# Recognition of Replication factor A protein 3 by a helical minibinder

The surface covered by this binder was a largely hydrophobic patch on Replication factor A protein 3, from the Closterium peracerosum-strigosum-littorale complex. Helical segments near the target's C-terminus supplied leucines and aromatic rings, while neighboring strands and loops extended the site, and a few polar and charged groups lay among them. Nothing here was measured; all structures and outcomes are predictions.

Target sequence: MDLSDPSPMVNGEQMRRFVGRKIRTVLRVVRVDPGVITAQTCDNATVTVRAVARSPWDDSQFVEVIGVPENDTTIREESSTAFGNNFDQGNYNQLCTLVHGEFHSLFLPS

Starting binder, 75 residues: MSEEEKKVVKERLEAIENLFKNLPDPERKVQALLDLMLDLMKEGASLEEAAEEVFERALEIMMEEYSEVSEDGVQ

A model of the two together, with the target as the first chain:
Amino acid sequence: MDLSDPSPMVNGEQMRRFVGRKIRTVLRVVRVDPGVITAQTCDNATVTVRAVARSPWDDSQFVEVIGVPENDTTIREESSTAFGNNFDQGNYNQLCTLVHGEFHSLFLPS
Amino acid sequence: MSEEEKKVVKERLEAIENLFKNLPDPERKVQALLDLMLDLMKEGASLEEAAEEVFERALEIMMEEYSEVSEDGVQ
């Protein structure tokens, strides 16, 4: 059984409004340390992820994390998915901006 | 991305919202389409390309809903 609650898709600025609530976001991996990932959001904020495992963080430049922000800059990972090395974070940021701006009622369930 | 591309993306997302607002469980349907959009972007699709494919999927979902209602919803 592989059910998850819907998770709002956010950029770094938007994430500030979701501290304590599950979100998803695609991060660019900068550095992998044991249990701690340093990464950048699609709007170029630096964040720290408290990771569950080294994979996929250690072999993918872009990783989607689903997790809970503990503050403006730290996310506790619940799960993660490799997005490969060629993902366009600029396009991702534009999608985040559109979703939060014009389509809040259906795209961002509360 | 250009102003024209941004307008197309906005139009497709707006159309999806309008299409789904009268269907059962519209919020989950929209979340499924966002998942598809991200999968396409992960494979290299532009935002415009992903939005157009996601809109086509939204039409398919609507057609399936109407087809099921026609067969099961008589009376």
């Amino acid at each position: 059984m592989d059910l998850s609650d819907p998770s709002p898709m956010v950029n770094g600025e938007q994430m500030r409004r979701f501290v304590g609530r599950k979100i998803r976001t695609v991060l660019r991996v900068v550095r992998v340390d044991p249990g701690v990932i340093t990464a950048q959001t699609c709007d170029n904020a630096t964040v720290t992820v408290r990771a569950v495992a080294r994979s996929p963080w250690d072999d993918s430049q872009f990783v989607e994390v689903i997790g809970v922000p503990e503050n403006d800059t730290t996310i506790r990972e619940e799960s993660s998915t490799a997005f490969g090395n060629n993902f366009d974070q600029g396009n991702y940021n534009q999608l985040c901006t559109l979703v939060h701006g014009e389509f809040h009622s259906l795209f961002l369930p509360s | 991305m250009s102003e024209e591309e941004k307008k197309v993306v906005k139009e497709r997302l707006e159309a999806i919202e309008n299409l789904f607002k009268n269907l059962p469980d519209p919020e989950r349907k929209v979340q499924a389409l966002l998942d598809l959009m991200l999968d396409l972007m992960k494979e290299g699709a532009s935002l415009e390309e992903a939005a157009e494919e996601v809109f086509e999927r939204a039409l398919e979902i609507m057609m399936e809903e109407y087809s099921e209602v026609s067969e099961d919803g008589v009376q």

In the starting model, binder helix 1 lay along target L98, E102 and F103. Helix 2 ran from target L106 and F107 past L95 and Y92 to F83, and helix 3 also reached L95. Each variant was made from the current lead, initially the starting design, and compared with it. All mutations were in the binder.

## 1. M41E

With M41E in place, the binder was predicted to underperform the current lead by a wide margin. Binder M41, on helix 2, had nestled among target F87, N91, Y92 and L95. The glutamate variant could not be placed reliably on the target, probably because burying a carboxylate among these mostly nonpolar groups costs hydration with little in return.

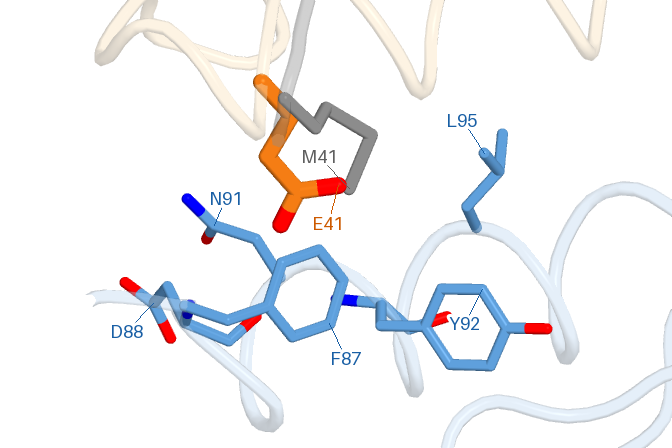
M41E near target F87, N91, Y92 and L95, with the old side chain in gray, the new one in orange and target residues in blue. In every panel, a dashed line is a polar contact in that particular model; the discussion ignores those that don't recur across predictions.

## 2. K42R

Given K42R, the binder was expected to bind about as well as before. Binder K42, on helix 2, rested against target F83. Arginine kept that contact, reached F87 and formed a hydrogen bond to the backbone of target A82. The additions brought no clear advantage, and the mutation was not kept.

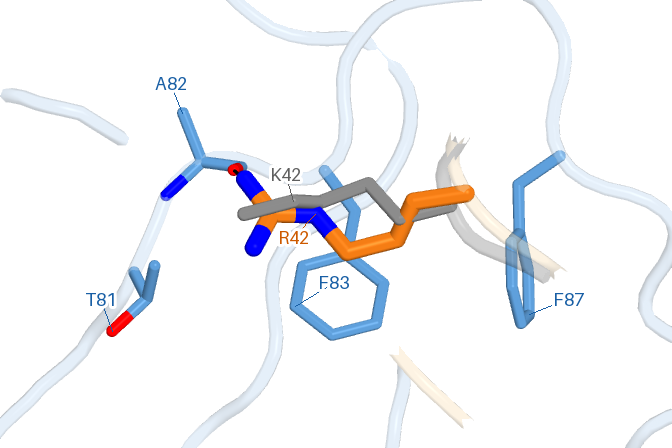
K42R beside target T81, A82, F83 and F87.

## 3. E43N

For predicted binding, E43N was inconsequential. Neither glutamate nor asparagine at this helix 2 position made a lasting contact with the target, which plausibly explains why removing the charge mattered so little. The current lead stood.

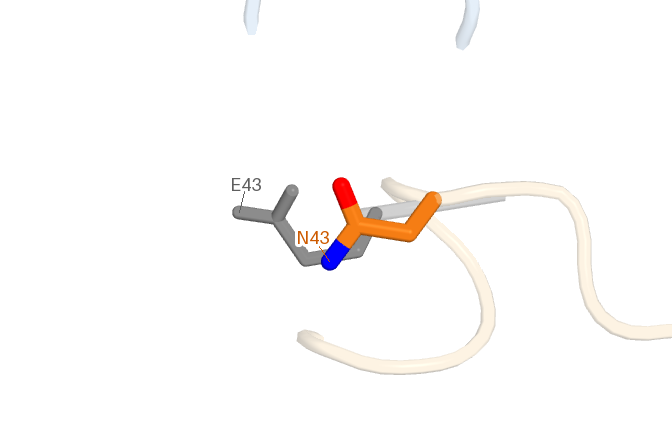
E43N, with no target residue close enough to be drawn.

## 4. L47N

Modelled binding under L47N was severely impaired. Binder L47 had linked helix 3 to target L95, and the variant had no well-defined binding mode. Asparagine branches like leucine, but its amide needs hydrogen-bonding partners, which a leucine side chain on the target cannot offer.

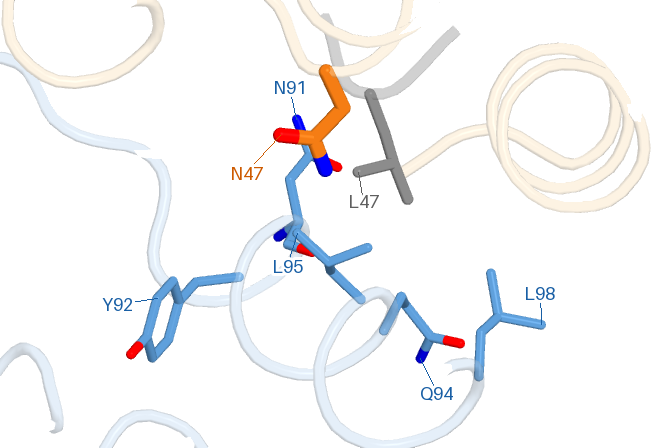
L47N near target N91, Q94, L95 and L98.

## 5. K42F

With K42F in place, the binder appeared in the model to fall short of the current lead. Lysine had leaned on target F83, whereas the variant's position on the target was uncertain. Since arginine had been tolerated, the site may prefer a flexible chain with a positive tip to a rigid ring, despite its aromatic neighbors.

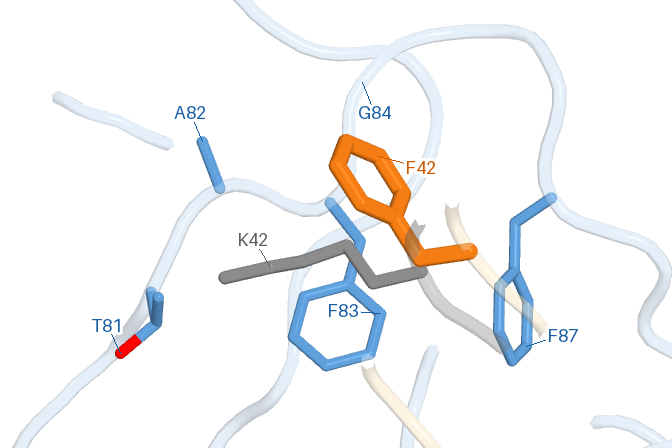
K42F beside target A82, F83 and F87.

## 6. V30F

Given V30F, the binder was predicted to bind much as it had. On helix 2, phenylalanine met target L106 and F107, as valine had. Elsewhere, binder L38 gained target F83 and binder K42 hydrogen-bonded to the target A82 backbone, while binder M41 lost target F87 and Y92. These shifts may have offset one another, and valine stayed.

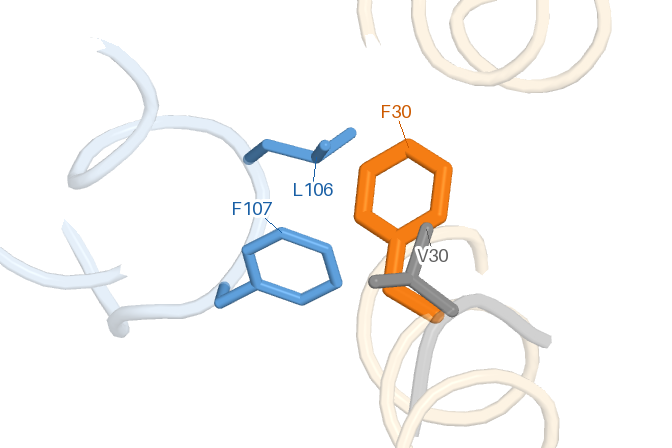
V30F against target L106 and F107.

## 7. E27Q

For computed binding, E27Q made little difference. Binder E27, on helix 2, only grazed target S105, L106 and P109; glutamine brushed these along with L108 and S110. Binder K10 gained target F103, and binder M41 lost target F87. So peripheral a residue probably stayed hydrated with or without its charge, and the mutation was set aside.

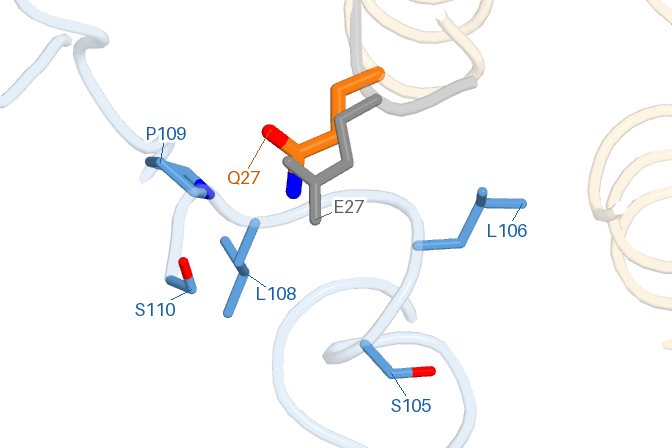
E27Q near target S105, L106, L108, P109 and S110.

## 8. M41D

Predicted binding under M41D was greatly weakened. No dependable arrangement replaced the one in which methionine sat among target F87, N91, Y92 and L95. Aspartate repeated the charge of glutamate on a shorter chain, so it likely combined a desolvation penalty with unfilled space.

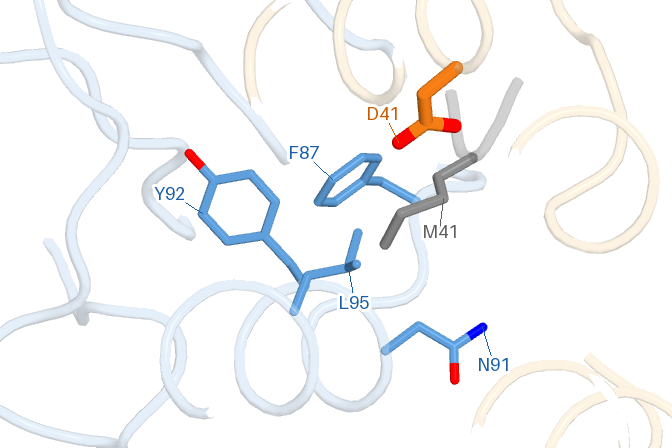
M41D among target F87, N91, Y92 and L95.

## 9. E17N

With E17N in place, the binder was computed to roughly match the current lead. Binder E17, on helix 1, hydrogen-bonded to target S105 and touched L106. Asparagine retained only the L106 contact, and binder V9 and Q31 parted from target L98 and P6, respectively. The hydrogen bond seemed worth little, as is common where water competes for the same groups. The current lead was unchanged.

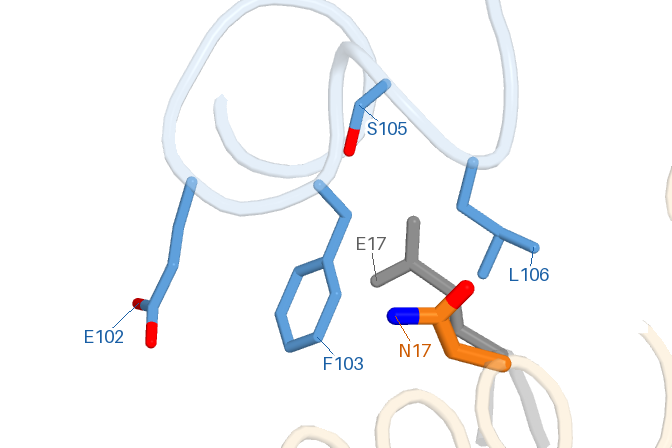
E17N near target E102, F103, S105 and L106.

## 10. L47R

Given L47R, the binder was expected to bind far worse. Leucine's contact with target L95 gave way to a complex too uncertain to interpret. Arginine has a hydrocarbon stem, but its length and charged tip were presumably poor substitutes for compact nonpolar packing.

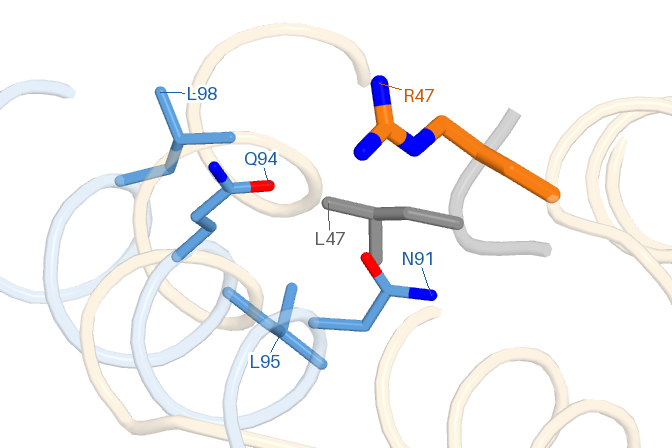
L47R, with the variant laid onto the earlier design's pose, near target N91, Q94, L95 and L98.

## 11. V9M

For modelled binding, V9M was harmful. Binder V9, on helix 1, had touched target L98, and the methionine variant did not settle convincingly on the site. Both residues are nonpolar, which pointed to length or shape as the difficulty.

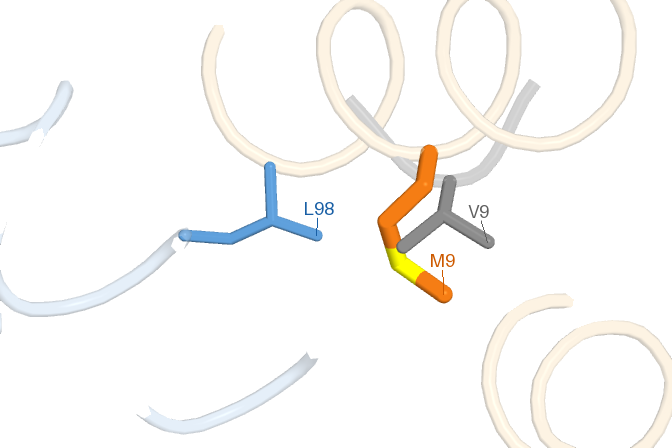
V9M beside target L98.

## 12. V9F

Computed binding under V9F was impaired. Valine's contact with target L98 was again exchanged for an ill-defined complex. Taken with methionine, phenylalanine suggested that position 9 had little room for a larger side chain, whether flexible or rigid.

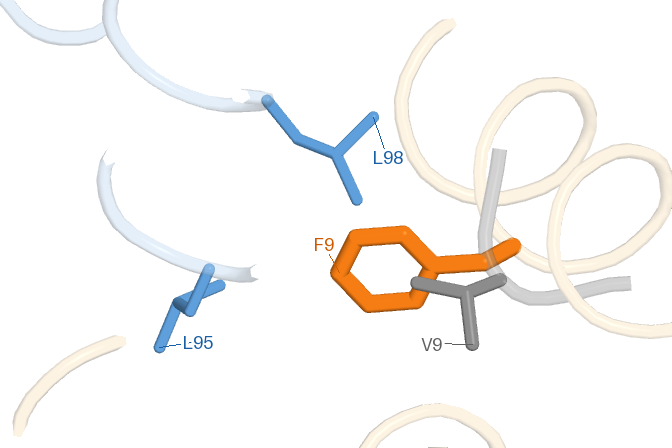
V9F near target L95 and L98.

## 13. L47Y

With L47Y in place, the binder was predicted to trail the current lead badly. Leucine had fitted against target L95, but no trustworthy placement emerged with tyrosine. Its bulk, its hydroxyl or both could have been responsible. All three replacements at position 47 altered shape and added polarity, so the two effects could not be separated.

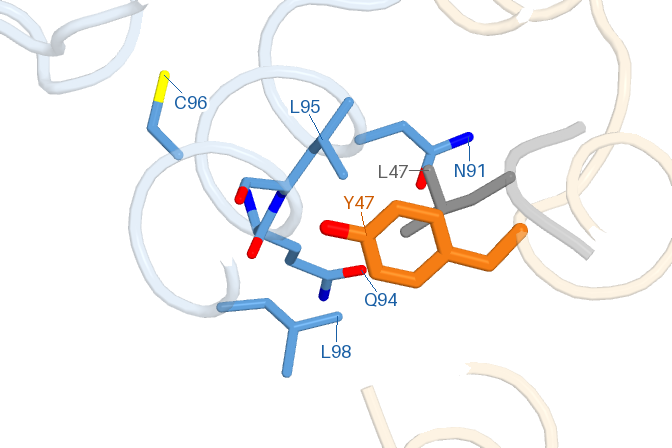
L47Y near target N91, Q94, L95, C96 and L98.

## 14. M41V

Given M41V, the binder was expected to bind worse. The variant lacked a clear docking geometry, so its contacts could not be compared with those of methionine. Valine is nonpolar but short and branched near the backbone, and probably could not reach as far toward target N91 and L95. The loss was milder than with either acid, consistent with a need for both reach and hydrophobicity.

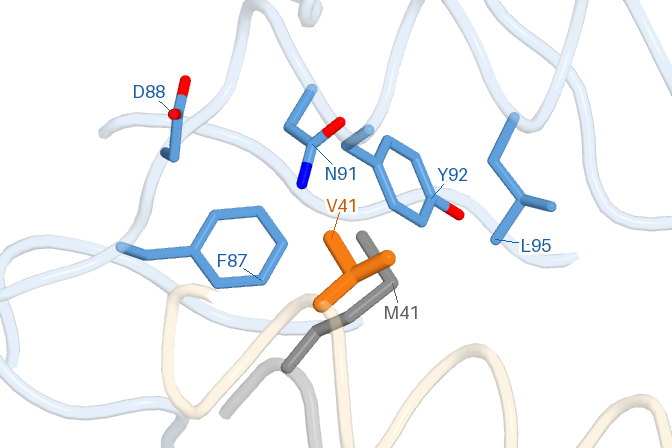
M41V among target F87, N91, Y92 and L95.

## 15. V30A

For predicted binding, V30A was strongly beneficial, and the variant became the current lead. Alanine still met target L106 and F107. Binder L34, a turn further along helix 2, gained target L95, while binder V9 and Q31 lost target L98 and P6, respectively.

Alanine favors helices and may have let helix 2 seat more comfortably. Simple relief of crowding was an incomplete explanation, however, because phenylalanine had done about as well as valine. The contacts alone did not account for the size of the gain.

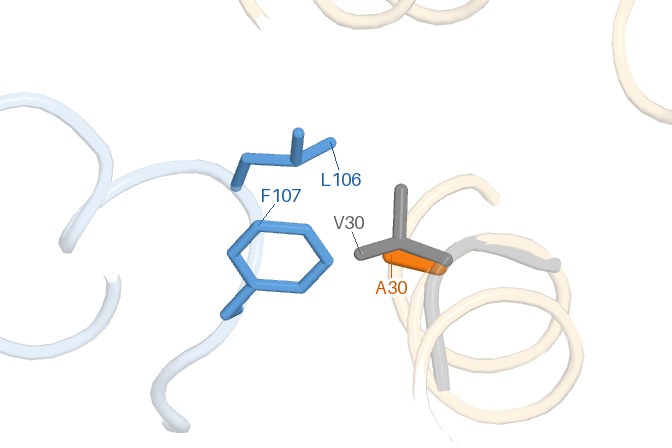
V30A against target L106 and F107.

## 16. K6L

Modelled binding under K6L was improved, and V30A+K6L became the current lead. Binder K6, on helix 1, had merely skimmed target Q94, whereas leucine lay against L98. On helix 2, binder Q31 gained target L3, and binder D35 hydrogen-bonded to the backbone of target M1. The likely advantage was nonpolar cover for target L98 in place of a scarcely engaged charge, although the distant contacts may have contributed.

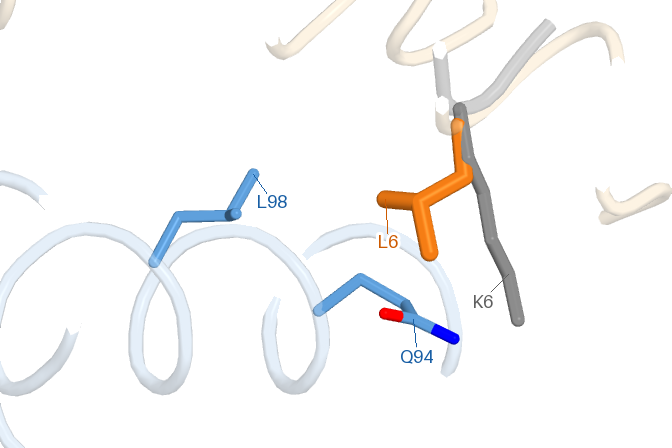
K6L near target Q94 and L98.

## 17. A30M

With A30M in place, the binder was computed to fall far below the current lead, so alanine was retained. Methionine contacted target L106 and F107 just as alanine had, but binder Q31 lost its hold on target M1 and L3. The longer side chain may have shifted this part of helix 2. Every residue tried at position 30 touched the same partners, so those contacts did not explain the preference for alanine.

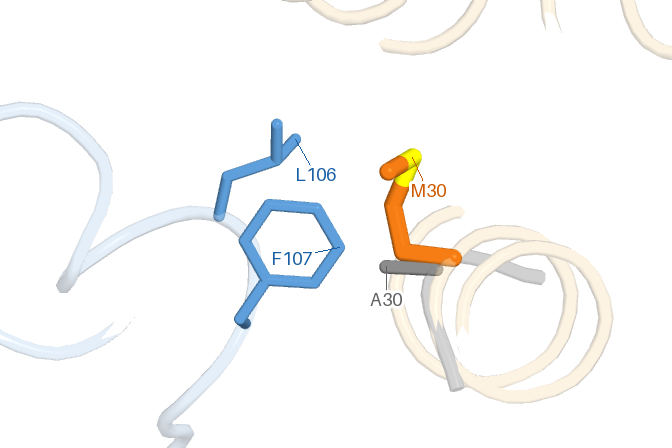
A30M against target L106 and F107.

## 18. L13K

Predicted binding under L13K was sharply reduced. Binder L13, on helix 1, had occupied a hydrophobic cluster formed by target L98, F103 and F107. With lysine, the model found no credible fit, most likely because an ammonium group there would lose its water without gaining a suitable partner.

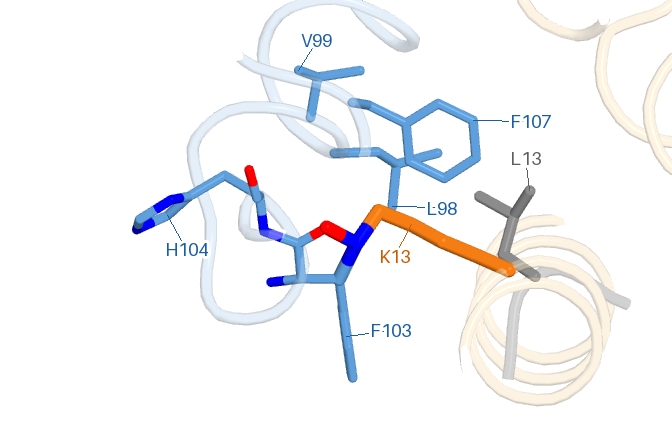
L13K among target L98, V99, F103 and F107.

## The final design

The best design was K6L+V30A. It was predicted to bind far better than the starting design, and its interface was modelled with confidence.

Final sequence: MSEEELKVVKERLEAIENLFKNLPDPERKAQALLDLMLDLMKEGASLEEAAEEVFERALEIMMEEYSEVSEDGVQ

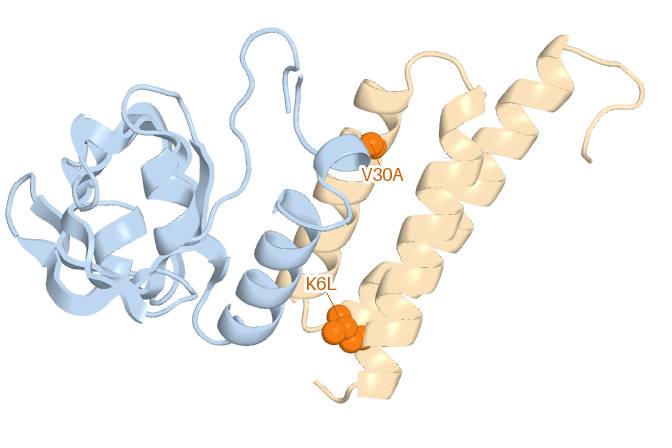
The whole final complex, with the target in pale blue, the binder in pale orange and the side chains introduced by K6L+V30A as orange spheres.

## What this target wants from a binder

The predictions favored well-fitted nonpolar side chains over the target's helical patch. Three binder positions stood out: L13 against target L98, F103 and F107, M41 against target N91 and L95, and L47 against target Q94 and L95. Binder L34, M37 and L38 extended this packing, and binder K10 and D35 formed salt bridges with target E102 and R24, respectively, although none of these was tested by mutation.

The preferred size depended on the position. The models favored alanine at binder position 30, facing target L106 and F107, and leucine at position 6, facing target L98. Valine did better than larger residues at position 9, and either lysine or arginine suited position 42 beside target F83. Replacing glutamate with a neutral amide at positions 17, 27 or 43 changed little.

The predictions argued against lysine at position 13, acidic or shortened side chains at 41, polar or charged replacements at 47, extra bulk at 9, phenylalanine at 42 and enlarging the alanine at 30. Added contacts or added hydrophobicity alone did not ensure better predicted binding; each side chain also had to suit its place.